# Designing a nanobody against a Pcc1-like subunit

The target is a Pcc1-like subunit of the KEOPS complex from Sulfolobaceae. The site is mainly helical, with a few loop residues at its edges.

Target sequence: MSKIKIKYNTENSEEIYRSIKVDNIDLPDGMKINVNKGDNYIEIYIEMEIKSSKDILTLRNTADEILAHIEVIEKVISNVNS

Starting nanobody: QVQLVESGGGSVQAGGSLRLSCAASGSTFSSYIMGWYRQAPGKQRELVAAITSSGRPAYADFVKGRFTISRDNAKNTVYLQMNSLKPEDTAVYYCKAERPRILRGADDPDYWGQGTQVTVSS

This is the structural model for those sequences.
Amino acid sequence: MSKIKIKYNTENSEEIYRSIKVDNIDLPDGMKINVNKGDNYIEIYIEMEIKSSKDILTLRNTADEILAHIEVIEKVISNVNS
Amino acid sequence: QVQLVESGGGSVQAGGSLRLSCAASGSTFSSYIMGWYRQAPGKQRELVAAITSSGRPAYADFVKGRFTISRDNAKNTVYLQMNSLKPEDTAVYYCKAERPRILRGADDPDYWGQGTQVTVSS
């Protein structure tokens, strides 16, 4: 069992949480994702059973995509506040 | 490395719909964040919507509910479906491709299309 924890500091935790939570469907077999929010942060826990090197790549790619999703959410928020 | 060509712009009455397309050529489209920006005369370019390589979207508040961004990685194309158009949506719409920050090197450029005009009359 391998785990990735992402802690992302943000003032926009509620909007990010809502967007990420909706997209947690159709996960690969053996993967679990849990999302927690606080007032000034989002925590994301990705767990996967690793049976091959392909699973390690899948775990990393999932984390990278979640970070990319947060990036685009932050971009649209900052564009409104500029 | 990446060339972007927008299409689907034009003139439409308020309340109408348009579908913009952005075709990408060159490098691997599937690794890029794709975005739609717009710029009205005398205004700064603003982000309308963006979508990750796996299809996760985000929208500016002013267009949420009316526009839908999507991508087809097999066709190297990103779309913006614009419904319930208003005169204030009149602008040149630009497609952008960029690598996610976590994967982006110091020398990785952003790529922009030439823009397509959208005009919404009352």

Structures and outcomes here are computed rather than measured, so every statement about binding is a prediction from a modelled interface. Numbering is sequential along each chain and follows no antibody scheme.

Initially, the binder's CDR2 lies along target Glu65, His69 and Val72, while CDR3 meets Ala68, Glu71 and Lys75. Each variant is built from and compared with the reference, the best design so far.

## 1. A50I, A58V, R101Y

What happens when two CDR2 alanines grow and a CDR3 arginine becomes aromatic?

Prediction: The variant ranks far worse, with no reliable binding mode. In the reference, binder Ala50 touches target Val72, Ala58 nestles against Val72, Ile73 and Val76, and Arg101 contacts Glu71. Branched side chains may crowd this hydrophobic patch, but no single change can be blamed.

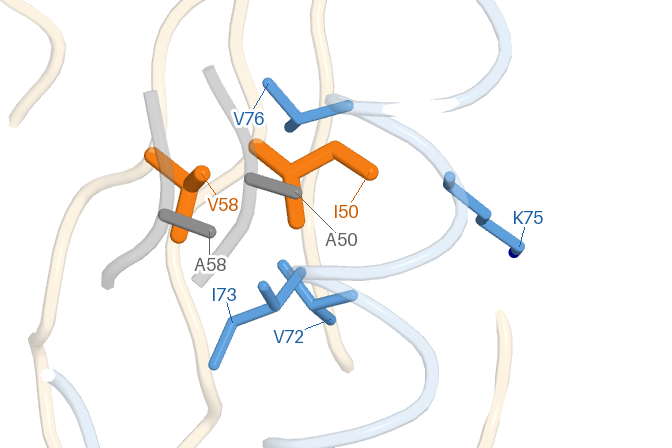
A58V and A50I near target Val72, Ile73, Lys75 and Val76, with old side chains gray, new ones orange and target residues blue. Each close-up shows one of several predicted models, with close polar atoms joined by dashes; the text follows the consensus of the predictions, so the two can differ.

## 2. R56Y, Y59R, R101E

How does redistributing charge in CDR2 and CDR3 fare?

Prediction: It brings a large predicted loss. Binder Tyr56 keeps the contact with target His69 and adds Asp23, while position 59 still only grazes Val76. Glu101 retains a backbone hydrogen bond to target Glu71 but puts negative charges together, a plausible cost.

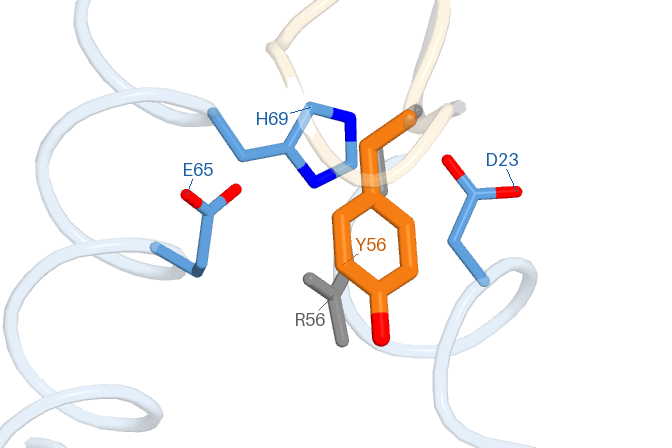
R56Y beside target Asp23, Glu65 and His69.

## 3. S54N, A58W, E98W

What follows from an asparagine in CDR2 and tryptophans in CDR2 and CDR3?

Prediction: The set is predicted to be strongly deleterious, leaving the pose uncertain. Binder Ser54 hydrogen-bonds to target Glu65 in the reference, and Glu98 pairs with Lys75. Tryptophan cannot form that salt bridge and may be too bulky for Ala58's hydrophobic seat.

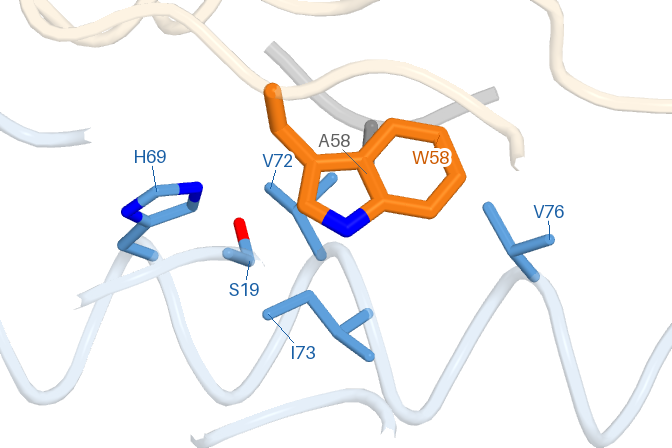
A58W among target His69, Val72, Ile73 and Val76.

## 4. I102R

What does arginine do in place of this CDR3 isoleucine?

Prediction: It gives a predicted gain, and the variant becomes the reference. Binder Ile102 only brushes target Asp64 and Leu67, whereas arginine forms a salt bridge with Asp64. This pairing apparently outweighs the loss of binder Ser53's hydrogen bond to Glu65.

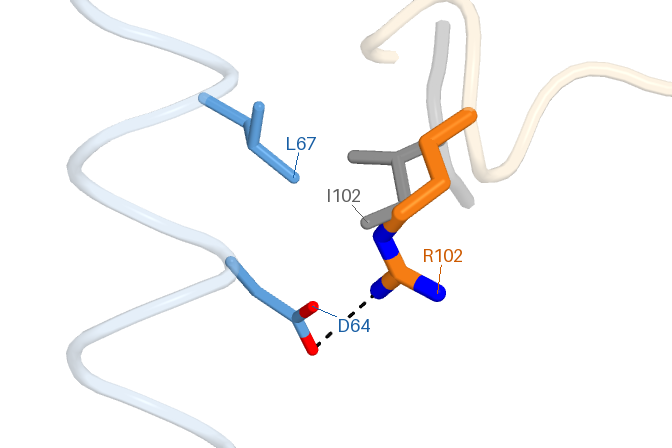
I102R beside target Asp64 and Leu67.

## 5. I33A, S53T, R56Y

How does trimming CDR1 combine with two CDR2 substitutions?

Prediction: The variant ranks far worse and cannot be placed reliably. In the reference, binder Ile33 rests on target Val72, Ser53 skims Glu65, and Arg56 touches His69 and hydrogen-bonds to Asp23's backbone. Less hydrophobic cover and the missing arginine could both matter.

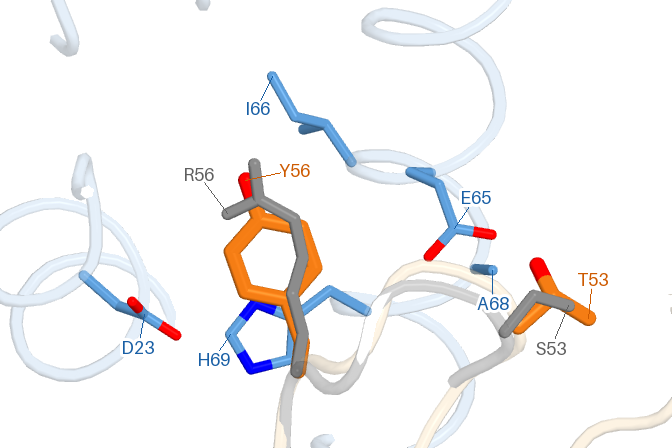
R56Y and S53T, laid onto the earlier design's pose, near target Asp23, Glu65 and His69.

## 6. R56T

What is the effect of threonine alone at this CDR2 position?

Prediction: The predicted loss is large, and no dependable pose emerges. This isolates binder Arg56. Threonine is probably too short to lie along target His69 and reach Asp23, and it offers no positive charge to this acidic neighbourhood.

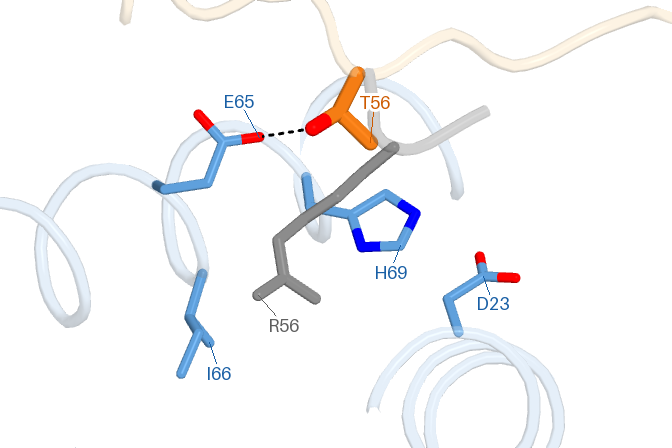
R56T near target Asp23, Glu65 and His69.

## 7. I33R, R56Q, R102Y

What if CDR1 gains an arginine while CDR2 and CDR3 each give one up?

Prediction: The combination is predicted to be strongly deleterious, with its placement unresolved. Binder position 33 brings charge to hydrophobic target Val72, Gln56 replaces the arginine reaching Asp23, and Tyr102 cannot keep the Asp64 salt bridge. Any of these could contribute.

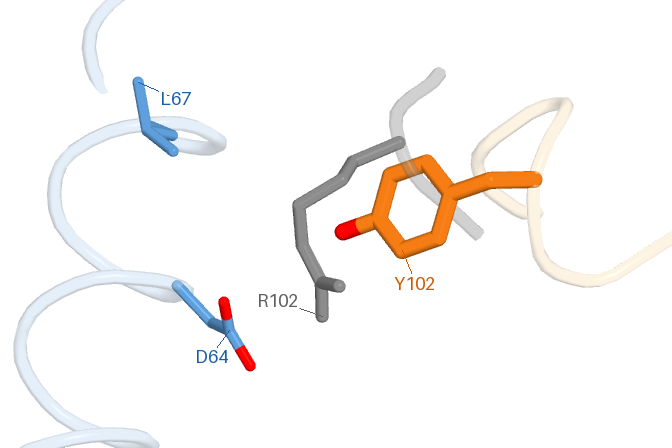
R102Y, laid onto the earlier design's pose, beside target Asp64 and Leu67.

## 8. R56H

How does histidine compare with arginine here?

Prediction: It ranks worse. Binder His56 touches target Asp23 and His69 and hydrogen-bonds to Glu65, as Ser53 does again. However, the bond to Asp23's backbone disappears, as do backbone hydrogen bonds from binder Ser54 to Glu65 and Pro57 to His69. The shorter, mostly neutral ring seems to seat CDR2 less well.

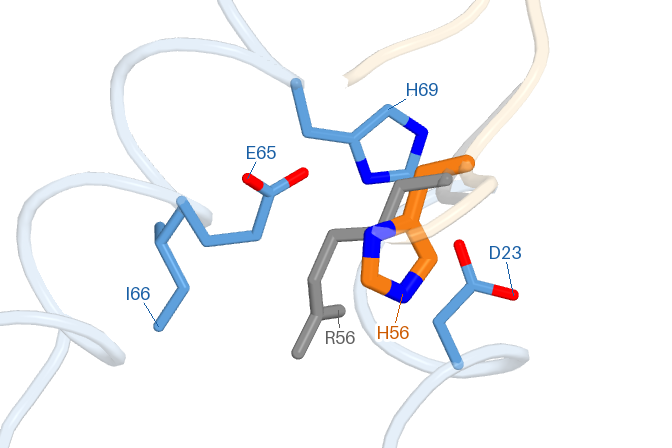
R56H near target Asp23, Glu65 and His69.

## 9. S53R, Y59L, A106S

What comes of arginine and leucine in CDR2, with serine in CDR3?

Prediction: The set is predicted to be beneficial, and all three changes carry forward. Binder Arg53 turns a glancing contact with target Glu65 into a salt bridge. Position 59 still only skims Val76, and 106 has no lasting contact. The charge pair is the likeliest explanation, though it is not tested alone.

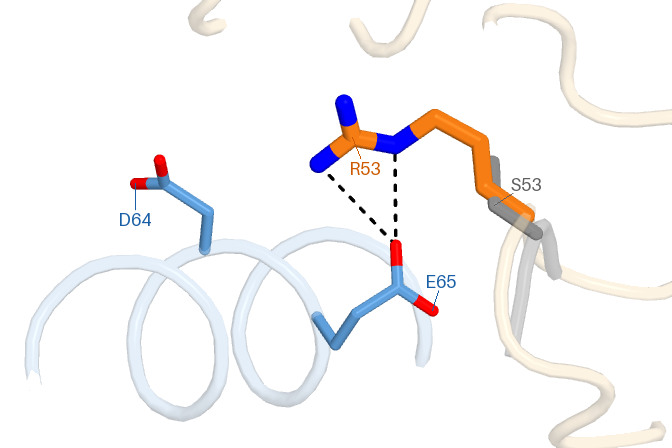
S53R beside target Asp64 and Glu65.

## 10. A50N

What happens when this CDR2 alanine becomes polar?

Prediction: The variant ranks far worse, with no trustworthy pose. Binder Ala50 sits against target Val72. Asparagine adds bulk and an amide that valine's side chain cannot hydrogen-bond to, so size, polarity or both may be responsible.

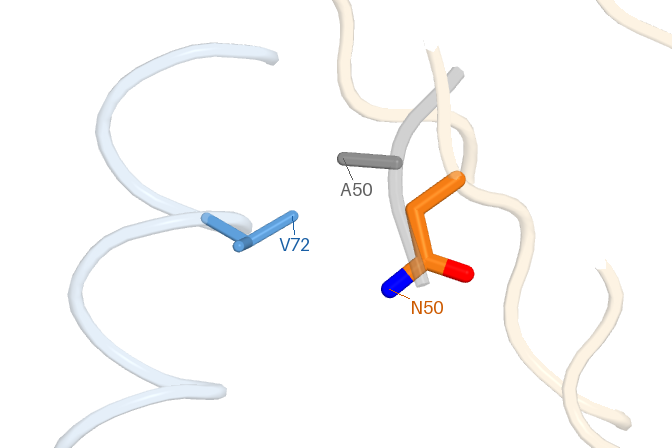
A50N beside target Val72.

## 11. S31I, G55S, D107G

How does one peripheral change in each CDR play out?

Prediction: The variant ranks better and becomes the reference. None of the new residues steadily touches the target, and binder position 55 loses a faint contact with Glu65. Elsewhere, binder Arg53 settles against target Glu65, and Arg104 no longer sits near the like-charged Lys75. The effect may be indirect, through loop shape.

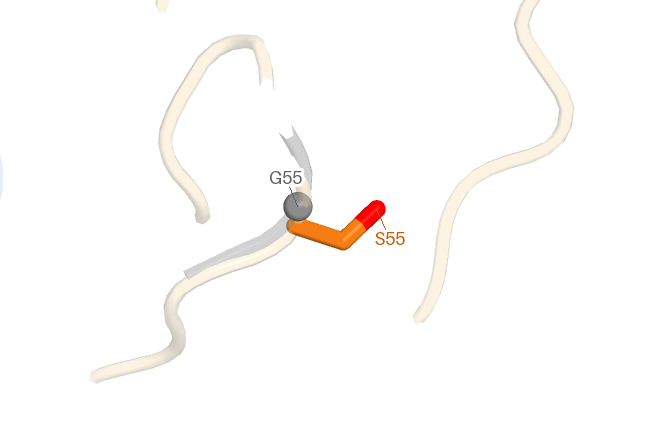
G55S, with no target residue close enough to be drawn.

## 12. A58I, R99K, R102N

What does a larger hydrophobic residue in CDR2 do alongside two CDR3 arginine replacements?

Prediction: A large predicted loss follows, and the binding mode is uncertain. In this reference, binder Arg99 has no stable contact, and Arg102 lies against target Leu67 rather than pairing with Asp64. Asn102 may lack that reach, while Ile58 may overfill the space beside Val72, Ile73 and Val76.

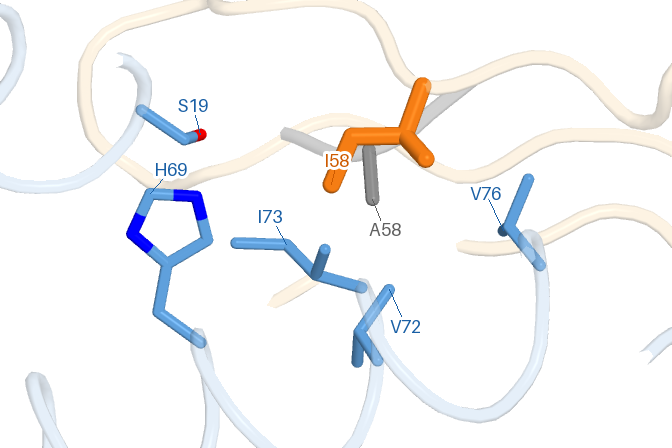
A58I among target His69, Val72, Ile73 and Val76.

## 13. R53N, S54R, L59V

What if CDR2's arginine moves one position along and Leu59 shrinks?

Prediction: The variant is predicted to be deleterious. Binder Asn53 loses the salt bridge to target Glu65 and only brushes Ala68. Arg54 touches Glu65 without serine's hydrogen bonds, and Val59 remains marginal. Binder Thr52 gains contact with Val72, but Arg56 and Pro57 lose hydrogen bonds to Asn24 and His69. Where the charge sits appears to matter.

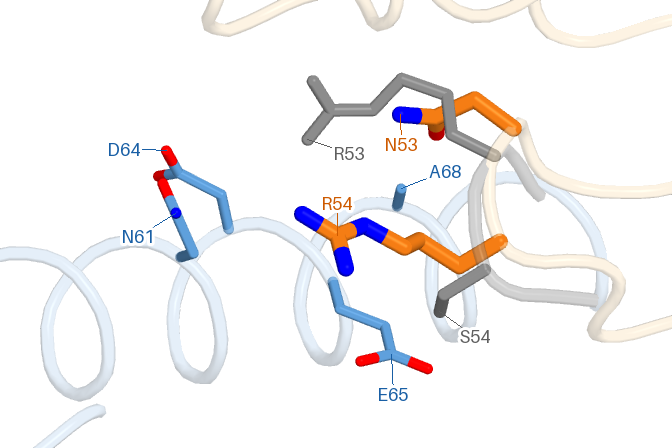
S54R and R53N near target Asp64, Glu65 and Ala68.

## 14. I33N, R56Y, L59Y

How do asparagine in CDR1 and two tyrosines in CDR2 fare?

Prediction: They rank far worse, without a credible pose. Binder Asn33 removes a hydrophobic partner for target Val72, and Tyr56 replaces an arginine that here hydrogen-bonds to Asn24 and lies against Glu65 and His69. Both seem likelier causes than position 59, which hardly reaches Val76.

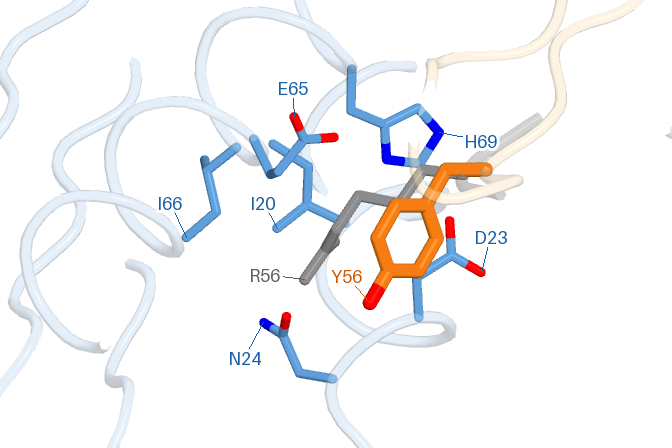
R56Y near target Asp23, Asn24, Glu65 and His69.

## 15. S55G, L59Y, R102Y

What results from two CDR2 reversions and a CDR3 tyrosine?

Prediction: The predicted loss is large. Binder Tyr102 keeps the contact with target Leu67, adds Asp64 and Ala68, and hydrogen-bonds to Asp64's backbone. Positions 55 and 59 stay peripheral. Binder Arg53 stops resting against Glu65, and framework Lys64 loses its salt bridge to target Glu15, although binder Asp61's repulsion from Glu15 also goes. These contacts do not readily explain so large a drop.

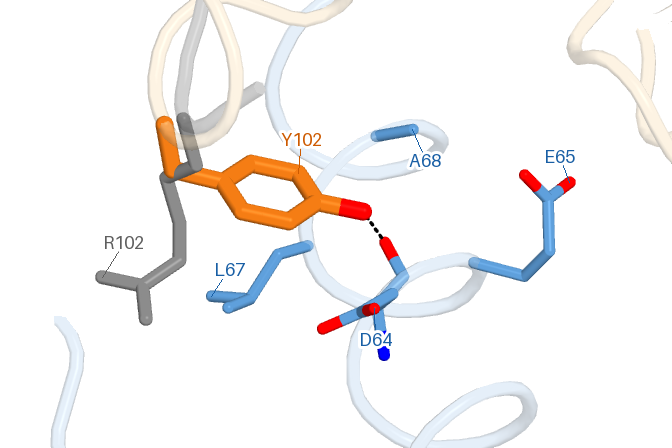
R102Y beside target Asp64, Leu67 and Ala68.

## 16. T52N, S54N, R56S

What happens when three CDR2 residues are exchanged for other polar ones?

Prediction: The variant ranks far worse, and its pose is unreliable. In the reference, binder Thr52 and Ser54 hydrogen-bond to target Glu65, and Arg56 reaches Asn24. Polarity alone seems insufficient, perhaps because these bonds require particular side-chain lengths.

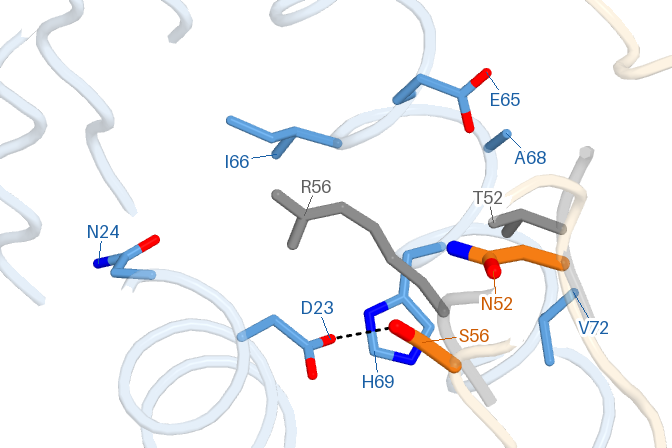
T52N and R56S near target Asn24, Glu65, Ala68 and His69.

## What this target wants from a binder

The best design is variant 11, carrying S31I, S53R, G55S, Y59L, I102R, A106S and D107G. It ranks far better than the start, with a confidently predicted interface.

Final sequence: QVQLVESGGGSVQAGGSLRLSCAASGSTFSIYIMGWYRQAPGKQRELVAAITRSSRPALADFVKGRFTISRDNAKNTVYLQMNSLKPEDTAVYYCKAERPRRLRGSGDPDYWGQGTQVTVSS

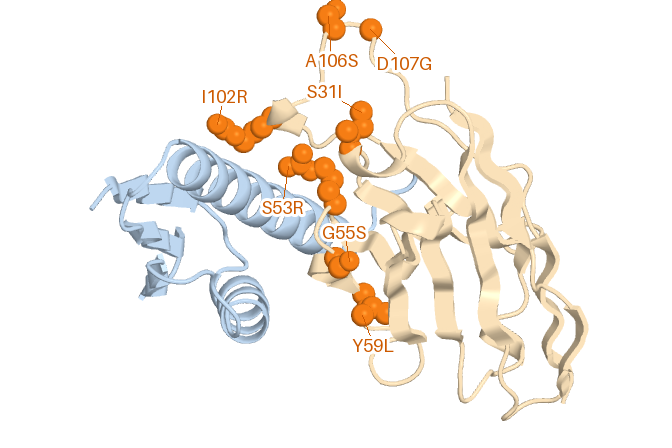
The final complex, with the target pale blue, the binder pale orange and side chains that differ from the start as orange spheres.

The predictions favor a close hydrophobic fit around target Val72, Ile73 and Val76, supplied by binder Ile33, Ala50 and Ala58, with framework Leu47 alongside. Around target Glu65, they favor small hydroxyl side chains at binder positions 52 and 54 and arginine at 53.

Arginine is also favored at binder position 56, reaching from target His69 toward Asp23 and Asn24, and at 102, beside Asp64 and Leu67. Binder Glu98 and Arg101 complete the modelled interface at target Lys75 and Glu71.

The predictions argue against replacing binder Arg56 or putting asparagine at 50. Less certainly, because these changes come in groups, they disfavor bulk at 58, small or polar residues at 33, and negative charge facing target Glu71.